How can a small protein grip a helical surface where oily and charged side chains lie side by side? The target, the flagellar protein FliT from Bacillaceae, offers methionines, leucines and phenylalanines mixed with arginines, glutamates and asparagines. A binder has to cover the nonpolar groups without stranding the polar ones.

Target sequence: MNRLLPIYQLTESMKLLLLQDITLNNREEIIRLFHEKMEERGKLLEAMVPPYTEEEDELGRIVVQMNQEIEKKMNRLFMDLKNEMKQVQQQKKSTTSYSNPYKNVQGLDGMFLDQKK

Starting 63-residue minibinder: PPEGLSEADRALVRLNFLLPALNKIGPPPPGDPDRPWFGLPADVPVEEILAAAEREIEELERQ

Modelled complex:
């Protein structure tokens, strides 16, 4: 009856995947499972058509809250990945004796670290 | 050669870029109760989002 229930259950399982203690040993498996669940949820979302009942709206608002929590967790994993890669490159730059000239020539005017913001 | 990011880490980057677009789904506004709750709006630039994720992957691997 409530068409949001399977979407809610998938979203909850996606959230629970990311709440685990994620280490280098299990990160690959967790991301693979998360991706599979997100694809399955996408198919269910494509089938959702209006109008929606009050019960569906209420459950959907919980899904939106879980999506926000999931987004925060995924962004943290992404930032951790970036830090890992940055640490490796900083060690390499220390052994090369000077800054990357490409970064200074193009990034200052065209990108300014990442644009005009 | 797969010396850069693993396929799982590449998927992590792609997922991180896509998730904000999924937050564009939400309850219908009071003035439009028939708006799709859970479909991506037609104007979500999925290909551009994924292209941005691929550029980030390339940037991370370039280091």
């Amino acid at each position: 009856m409530n068409r949001l229930l399977p979407i809610y259950q998938l979203t909850e399982s996606m959230k629970l995947l990311l709440l685990q203690d994620i280490t280098l040993n299990n990160r690959e498996e967790i991301i693979r499972l998360f991706h599979e669940k997100m694809e399955e949820r996408g198919k269910l979302l494509e089938a959702m058509v209006p109008p929606y009942t009050e019960e569906e709206d209420e459950l959907g608002r919980i899904v939106v809250q879980m999506n926000q929590e999931i987004e925060k967790k995924m962004n943290r994993l992404f930032m951790d990945l970036k830090n890992e890669m940055k640490q490796v490159q900083q060690q390499k730059k220390s052994t090369t004796s000077y800054s990357n000239p490409y970064k200074n020539v193009q990034g200052l005017d065209g990108m300014f670290l990442d644009q005009k913001k | 050669p797969p010396e850069g990011l693993s396929e799982a880490d590449r998927a992590l980057v792609r997922l991180n870029f896509l998730l904000p677009a999924l937050n564009k789904i939400g309850p219908p506004p009071p003035g439009d109760p028939d708006r799709p709750w859970f479909g991506l709006p037609a104007d979500v630039p999925v290909e551009e989002i994924l292209a941005a994720a691929e550029r980030e992957i390339e940037e991370l691997e370039r280091q």

The binder initially meets FliT with its first helix, its loops and part of its second helix. All complexes here are models, and every binding outcome is predicted from them rather than measured. Each design mutates the current lead, at first the starting binder, and is compared with it.

## Design 1

Q: Binder loop residue L5 rests on target L81 and M85, and A8 in the first helix lies against target E28. What follows from L5I and A8R?

A: The pair is computed to be strongly unfavorable and is dropped. No reliable pose emerges, so contacts cannot tell us whether the branched isoleucine or the bulky arginine is responsible.

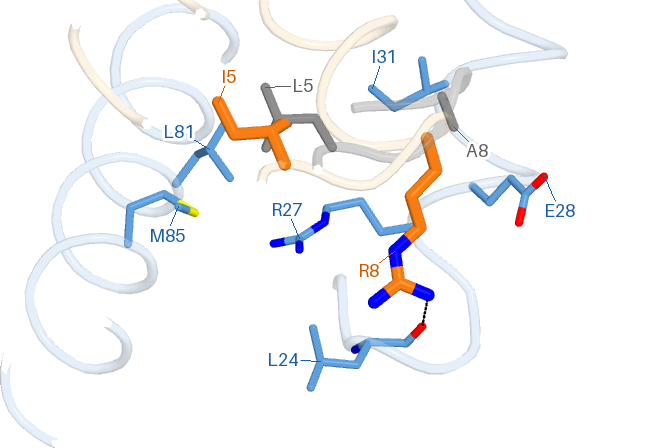
A8R and L5I near target E28, L81 and M85, with old side chains gray, new ones orange and target residues blue. Each close-up shows one of several predicted models, with close polar atoms joined by dashes; the discussion ignores those that don't recur across predictions.

## Design 2

Q: In the binder's first helix, V13 touches target F78, while N23 touches target N67 and hydrogen-bonds to E71. How do V13I and N23R fare alongside L5T?

A: Binding is predicted to weaken greatly, and the lead stands. The pose is again uncertain. Threonine may offer too little nonpolar surface for target L81 and M85, but its effect is not isolated.

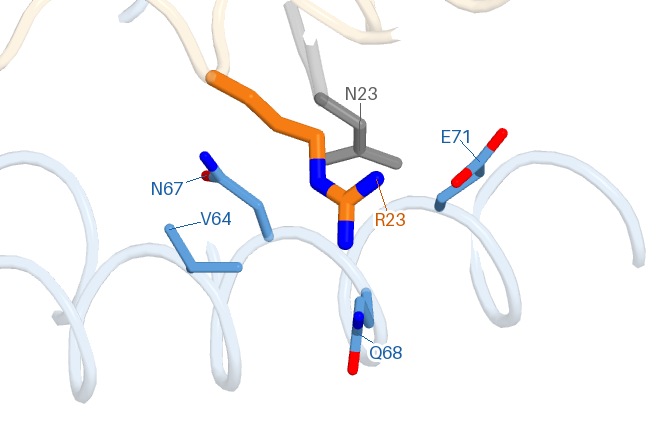
N23R, laid onto the earlier pose, near target N67, Q68 and E71.

## Design 3

Q: Binder loop residue F38 contacts target L4, L45 and G60, and binder E56 in the second helix meets target F78. What if both shrink, through F38L and E56D?

A: The modelled interaction gets weaker, so neither is kept. The leucine retains only target L45, and the aspartate just grazes target F78 and K82. Both probably lack the necessary reach.

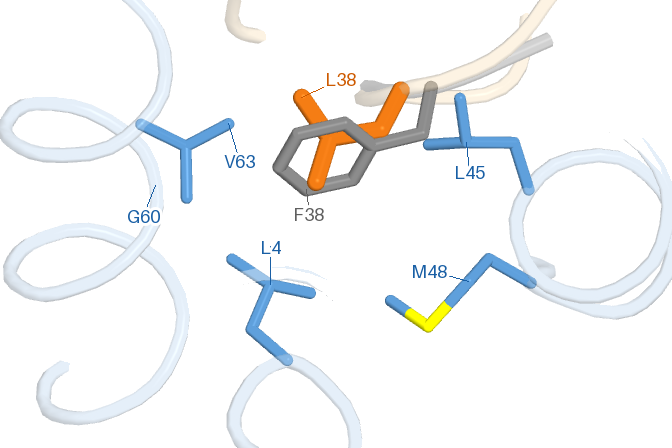
F38L beside target L4, L45 and G60.

## Design 4

Q: Two leucines in the binder's first helix touch target M38, with L15 also covering target F34, H35 and M74. What happens when they turn polar, through L15D and L22Q?

A: The pair is predicted to strengthen binding, making this the current lead. Binder D15 still lies against target F34, H35 and M38, and now hydrogen-bonds to H35. Binder Q22 hydrogen-bonds to target R41 and touches L45. These polar partners plausibly repay the lost leucine surface, though the credit cannot be divided.

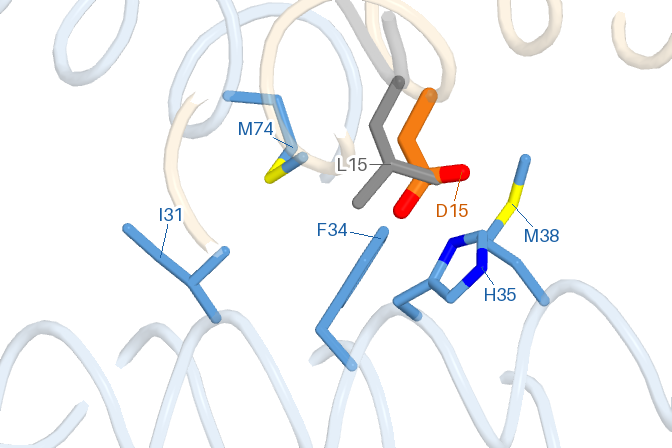
L15D among target F34, H35, M38 and M74.

## Design 5

Q: Binder A11, in the first helix, touches target H35, and loop residue W37 now rests on target L4 and G60. What do A11E and W37P do?

A: Predicted binding is essentially unchanged, and the lead stays. Binder E11 still touches target H35, while P37 has no lasting contact. New hydrogen bonds from binder Q22 to the backbone of target M38, and from binder N23 to target R41, may offset the missing ring.

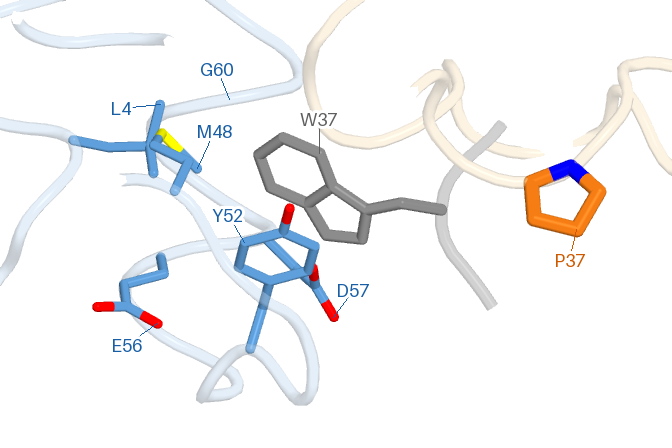
W37P near target L4, Y52 and G60.

## Design 6

Q: Binder A11 sits against target H35, loop residue L40 has no regular partner, and terminal Q63 brushes target Q89. Do A11D, L40M and Q63V matter?

A: The modelled interaction stays about level, so none carries forward. Binder D11 keeps target H35, M40 reaches target L45, and binder V63 skims target K92. These contacts seem too peripheral to count for much.

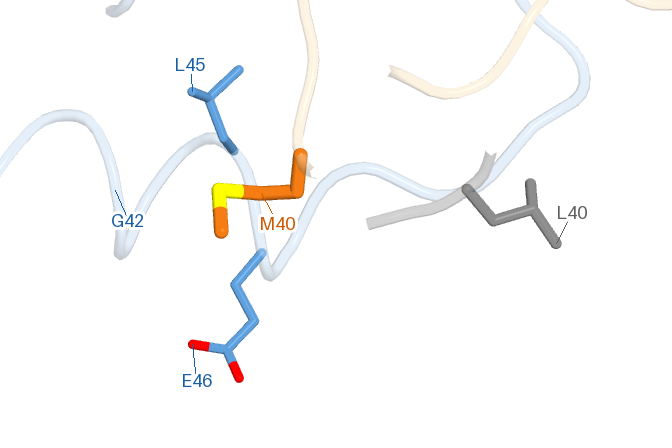
L40M near target L45 and E46, with the old binder laid onto the new pose.

## Design 7

Q: Binder L12, in the first helix, nestles among target I31, M74, L77 and L81. Binder E56 touches target F78, and Q63 grazes target Q89. What comes of L12F, E56R and Q63K?

A: The set is computed to be unfavorable and is discarded. Binder F12 trades target L81 for F78, R56 stays on that ring, and K63 makes only glancing contacts. Binder N16 loses its hydrogen bond to the backbone of target N75, suggesting that the larger F12 disturbs its neighbors.

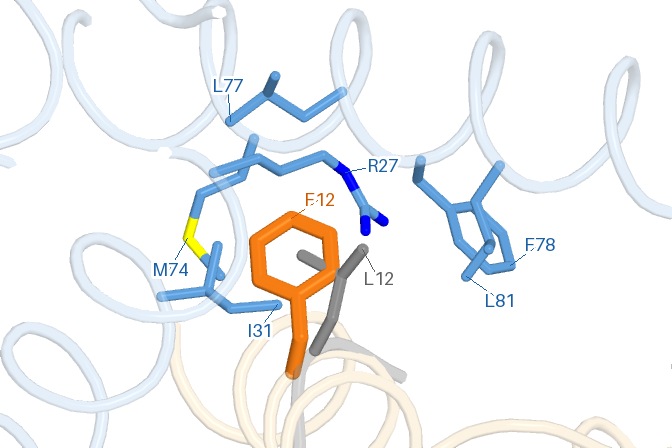
L12F among target I31, M74, L77, F78 and L81.

## Design 8

Q: Binder loop residue G4 has no steady partner, and I25 in the first helix only brushes target V64. What is the effect of G4R and I25L?

A: There is little change in predicted binding, and the lead holds. Neither new side chain engages FliT consistently. A salt bridge appears between binder E3 and target K92, without evident benefit.

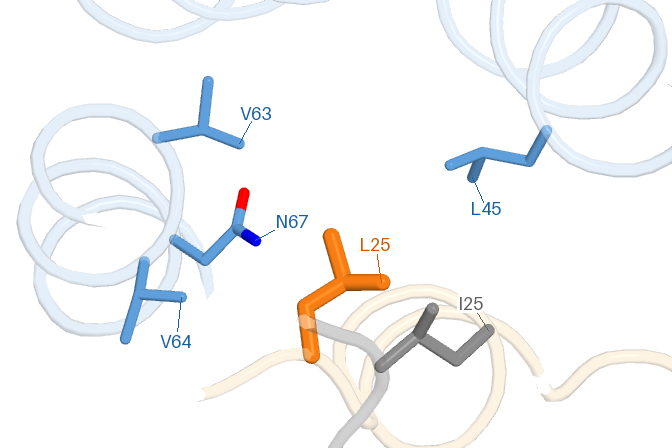
I25L near target V64 and N67.

## Design 9

Q: Binder N16, in the first helix, hydrogen-bonds to the backbone of target M74 and N75. Binder L5 covers target L81 and M85, and Q22 bonds to target R41. How do L5F, N16Q and Q22R fare?

A: The modelled interaction gets much weaker, and all three are dropped. The pose shifts: binder F5 keeps only target M85, Q16 touches target F78 without the backbone bonds, and R22 loses its hold. Glutamine may be too long for those bonds, and target R41 may repel the arginine.

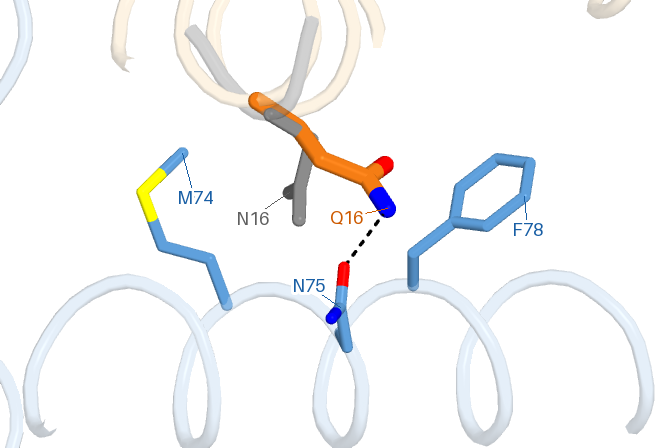
N16Q beside target M74, N75 and F78.

## Design 10

Q: Binder L12 fills the patch around target I31, M74, L77 and L81, while Q22 meets target R41 and L45. What about the smaller side chains of L12A and Q22V?

A: They are predicted to weaken binding sharply and are not retained. Binder A12 reaches only target I31, and V22 scarcely touches target M38. The likely costs are an underfilled hydrophobic patch and a lost hydrogen bond.

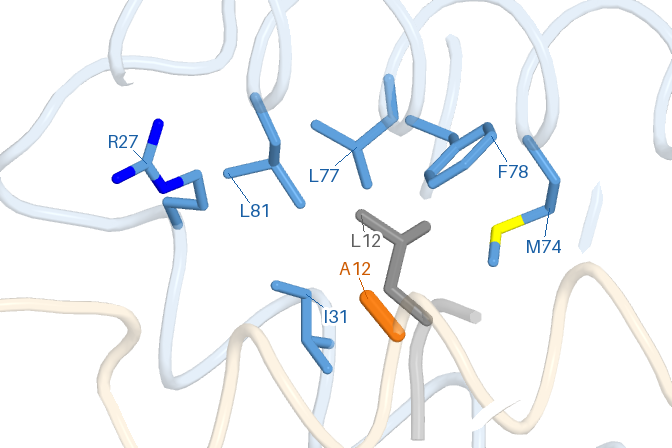
L12A facing target I31, M74, L77 and L81.

## Design 11

Q: In the binder's first helix, A11 touches target H35 and L18 touches target M38, while terminal Q63 grazes target Q89. What results from A11E, L18Y and Q63W?

A: The combination is computed to be unfavorable, leaving the lead in place. Yet binder E11 hydrogen-bonds to target H35, Y18 stays on target M38, and the W63 backbone bonds to target Q89. These contacts do not explain the decline.

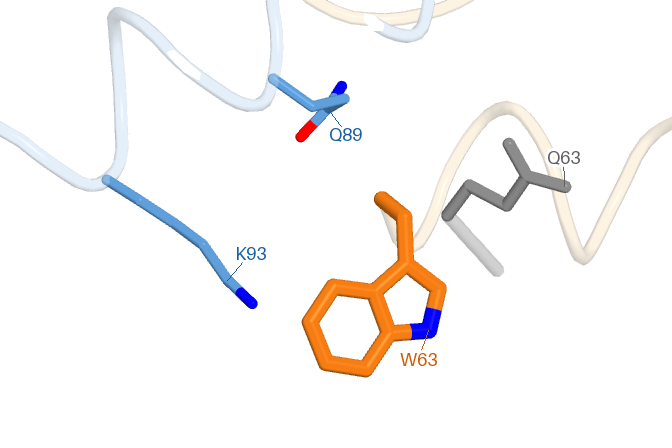
Q63W near target Q89 and K93.

## Design 12

Q: Binder P20, in the first helix, lies against target E71, with A11 on target H35 and W37 on target L4 and G60. What happens when P20E joins A11E and W37P?

A: The modelled interaction gets stronger, and this becomes the current lead. Binder E11 keeps target H35, E20 hardly touches target E71, and P37 settles against target L4, Y52, E56 and D57. Binder Q22 and N23 gain hydrogen bonds to target N67.

Only P20E separates this from design 5, so it makes the difference in this background. Its effect is probably indirect: replacing proline restores a backbone NH and may let the helix seat differently.

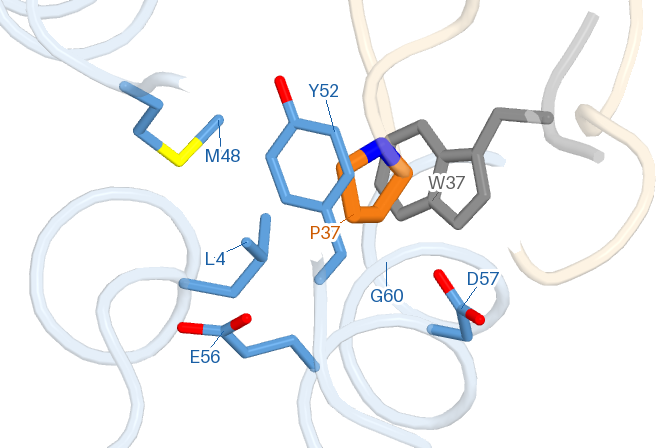
W37P near target L4, Y52, E56 and D57, with the old binder laid onto the new pose.

## Design 13

Q: Binder F38 now sits among target I7, R41, L45, V63, V64 and N67, while V13 touches target F78. What follows from V13F and F38I?

A: Binding is predicted to weaken severely, and the pair is dropped. With no dependable pose, the cause is uncertain. Isoleucine may underfill the ring's site, or the new phenylalanine may crowd target F78.

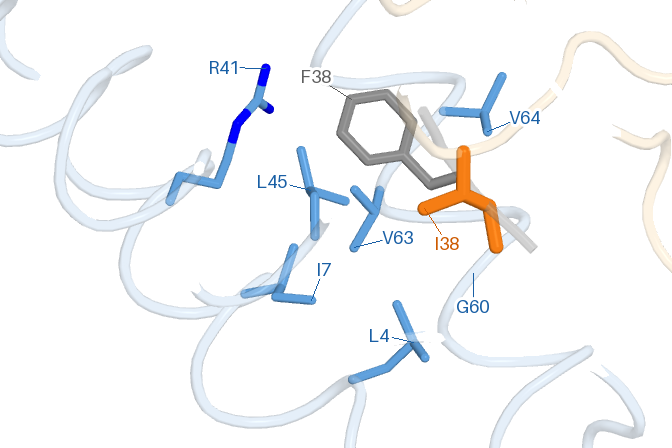
F38I near target I7, R41, L45, V63 and V64.

## Design 14

Q: Binder L5 rests on target L81 and M85, and Q22 hydrogen-bonds to target R41 and N67. How do L5F and Q22N compare?

A: The modelled interaction weakens, so the lead is unchanged. Binder F5 keeps both partners, but N22 only brushes target N67. One methylene shorter, the amide apparently cannot make either bond, although L5F may also contribute.

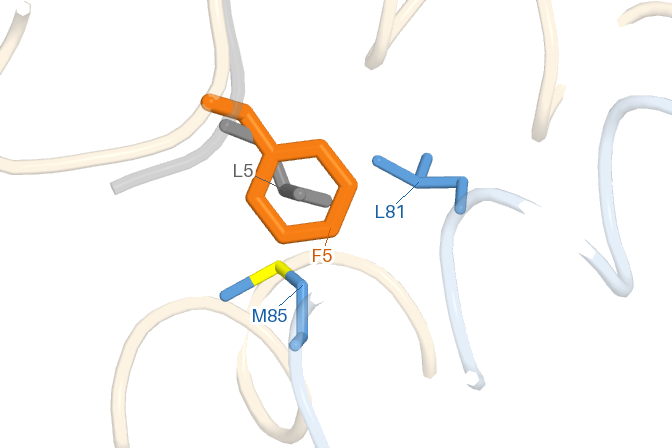
L5F against target L81 and M85.

## Design 15

Q: Binder F17, in the first helix, touches target F78, while binder E3, G4 and I25 lack steady partners. What do E3A, G4R, F17Y and I25L do together?

A: They are computed to be favorable, and all four enter the current lead. Binder Y17 stays on target F78, A3 grazes target M85 and Q89, and R4 and L25 remain unengaged. In the binder's long loop, P28 gains target D57 and R61, and the G31 backbone hydrogen-bonds to target E54.

Better loop seating may explain the gain. G4R and I25L were neutral in an earlier lead, which hints at the other two mutations without isolating either.

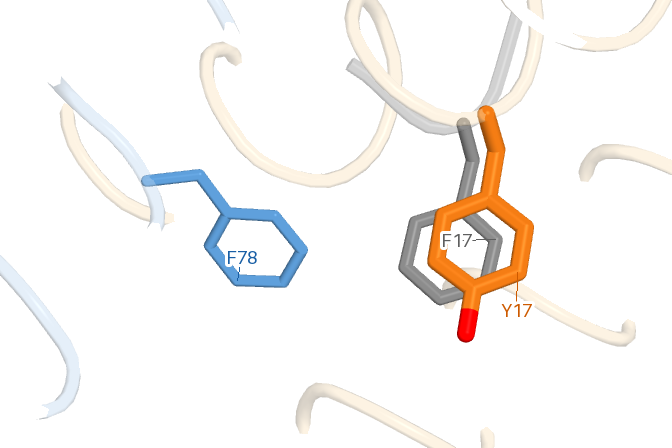
F17Y beside target F78.

## Design 16

Q: Binder L19, in the first helix, contacts target F34, M38, I70, E71 and M74. Binder E20 brushes target E71, loop residue P30 skims target E54 and R61, and F38 occupies the site around target L45 and V64. What comes of L19R, E20A, P30E and F38Y?

A: The set is predicted to weaken binding greatly and is discarded. The pose shifts, and binder A20 and E30 hold no contacts. Binder R19 hydrogen-bonds to target N75 but leaves F34, M38 and I70, while Y38 moves away to bond with target D57. The new bonds probably cannot repay the lost hydrophobic burial.

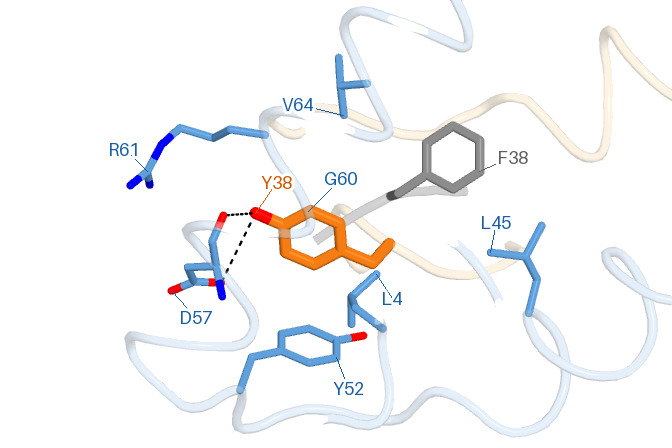
F38Y near target L4, Y52, D57 and G60.

## Design 17

Q: Binder L12 touches target I31, M74 and L77. Binder R4 is unengaged, E20 grazes target E71, and loop residue R35 brushes target Y52 and D57. How do R4G, L12F, E20S and R35F fare?

A: The result is computed to be unfavorable, and the lead stands. Binder G4 and F35 engage no more than their predecessors, S20 hydrogen-bonds to target E71, and F12 adds target F78. However, binder N16 loses both bonds to the target backbone. The echo of design 7 suggests that a ring at position 12 crowds this region.

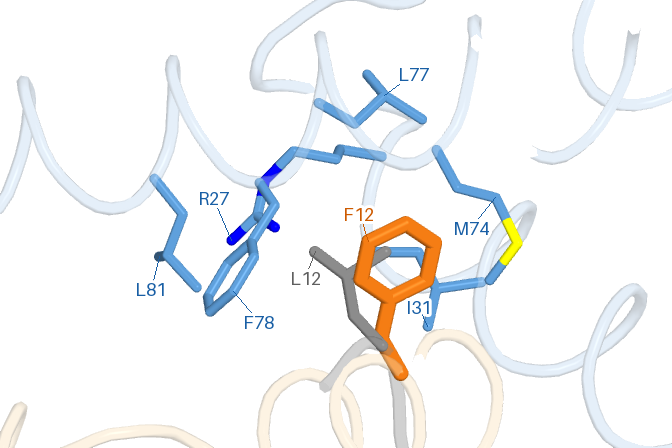
L12F near target I31, M74, L77 and F78.

## Design 18

Q: Binder E20 only skims target E71, while F38 is surrounded by target I7, R41, L45, V63, V64 and N67. What happens with E20I and F38E?

A: The modelled interaction gets far weaker, and neither is kept. Binder I20 packs against target E71, but E38 loses steady contact and the pose shifts. A carboxylate is probably a poor occupant for this largely nonpolar site, even with target R41 nearby.

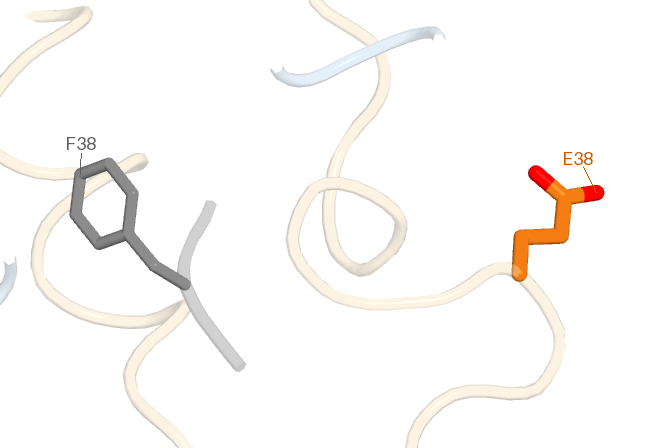
F38E, with the old binder laid onto the new pose and no target residue close enough to draw.

## What the predictions favor

Design 15 is the best overall, with a confidently modelled interface and predicted binding far stronger than at the start. It carries E3A, G4R, A11E, L15D, F17Y, P20E, L22Q, I25L and W37P.

Final sequence: PPARLSEADRELVRDNYLLEAQNKLGPPPPGDPDRPPFGLPADVPVEEILAAAEREIEELERQ

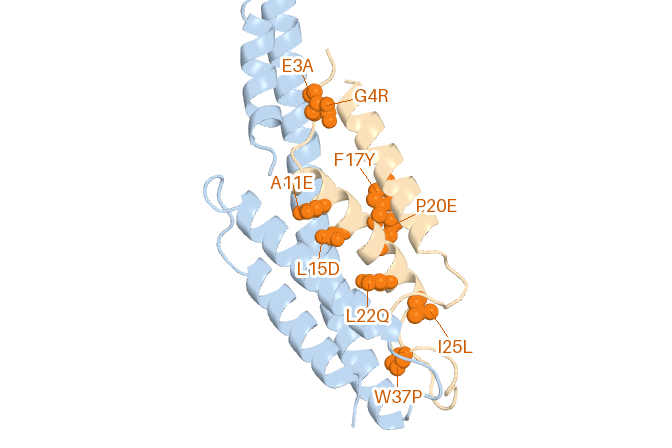
The final complex, with the target pale blue, the binder pale orange and side chains that differ from the start as orange spheres.

The predictions favor well-fitted nonpolar anchors: binder L5 on target L81 and M85, L12 on target I31, M74 and L77, L19 among target F34, M38 and I70, and F38 around target L45 and V64. Binder V13 and Y17 cover target F78. Every design that alters position 5, 12, 13, 19 or 38 loses ground, though always alongside other mutations.

Between these anchors, the models favor polar side chains of the right length: binder D15 for target H35, N16 for the backbone of target M74 and N75, Q22 for target R41 and N67, and N23 for target N67 and E71. They also prefer glutamate to proline at binder position 20, at least when E11 and P37 are present.

The predictions argue against enlarging or shrinking binder L12, replacing F38, changing the length of the amides at 16 and 22, and giving up hydrophobic burial for an extra hydrogen bond.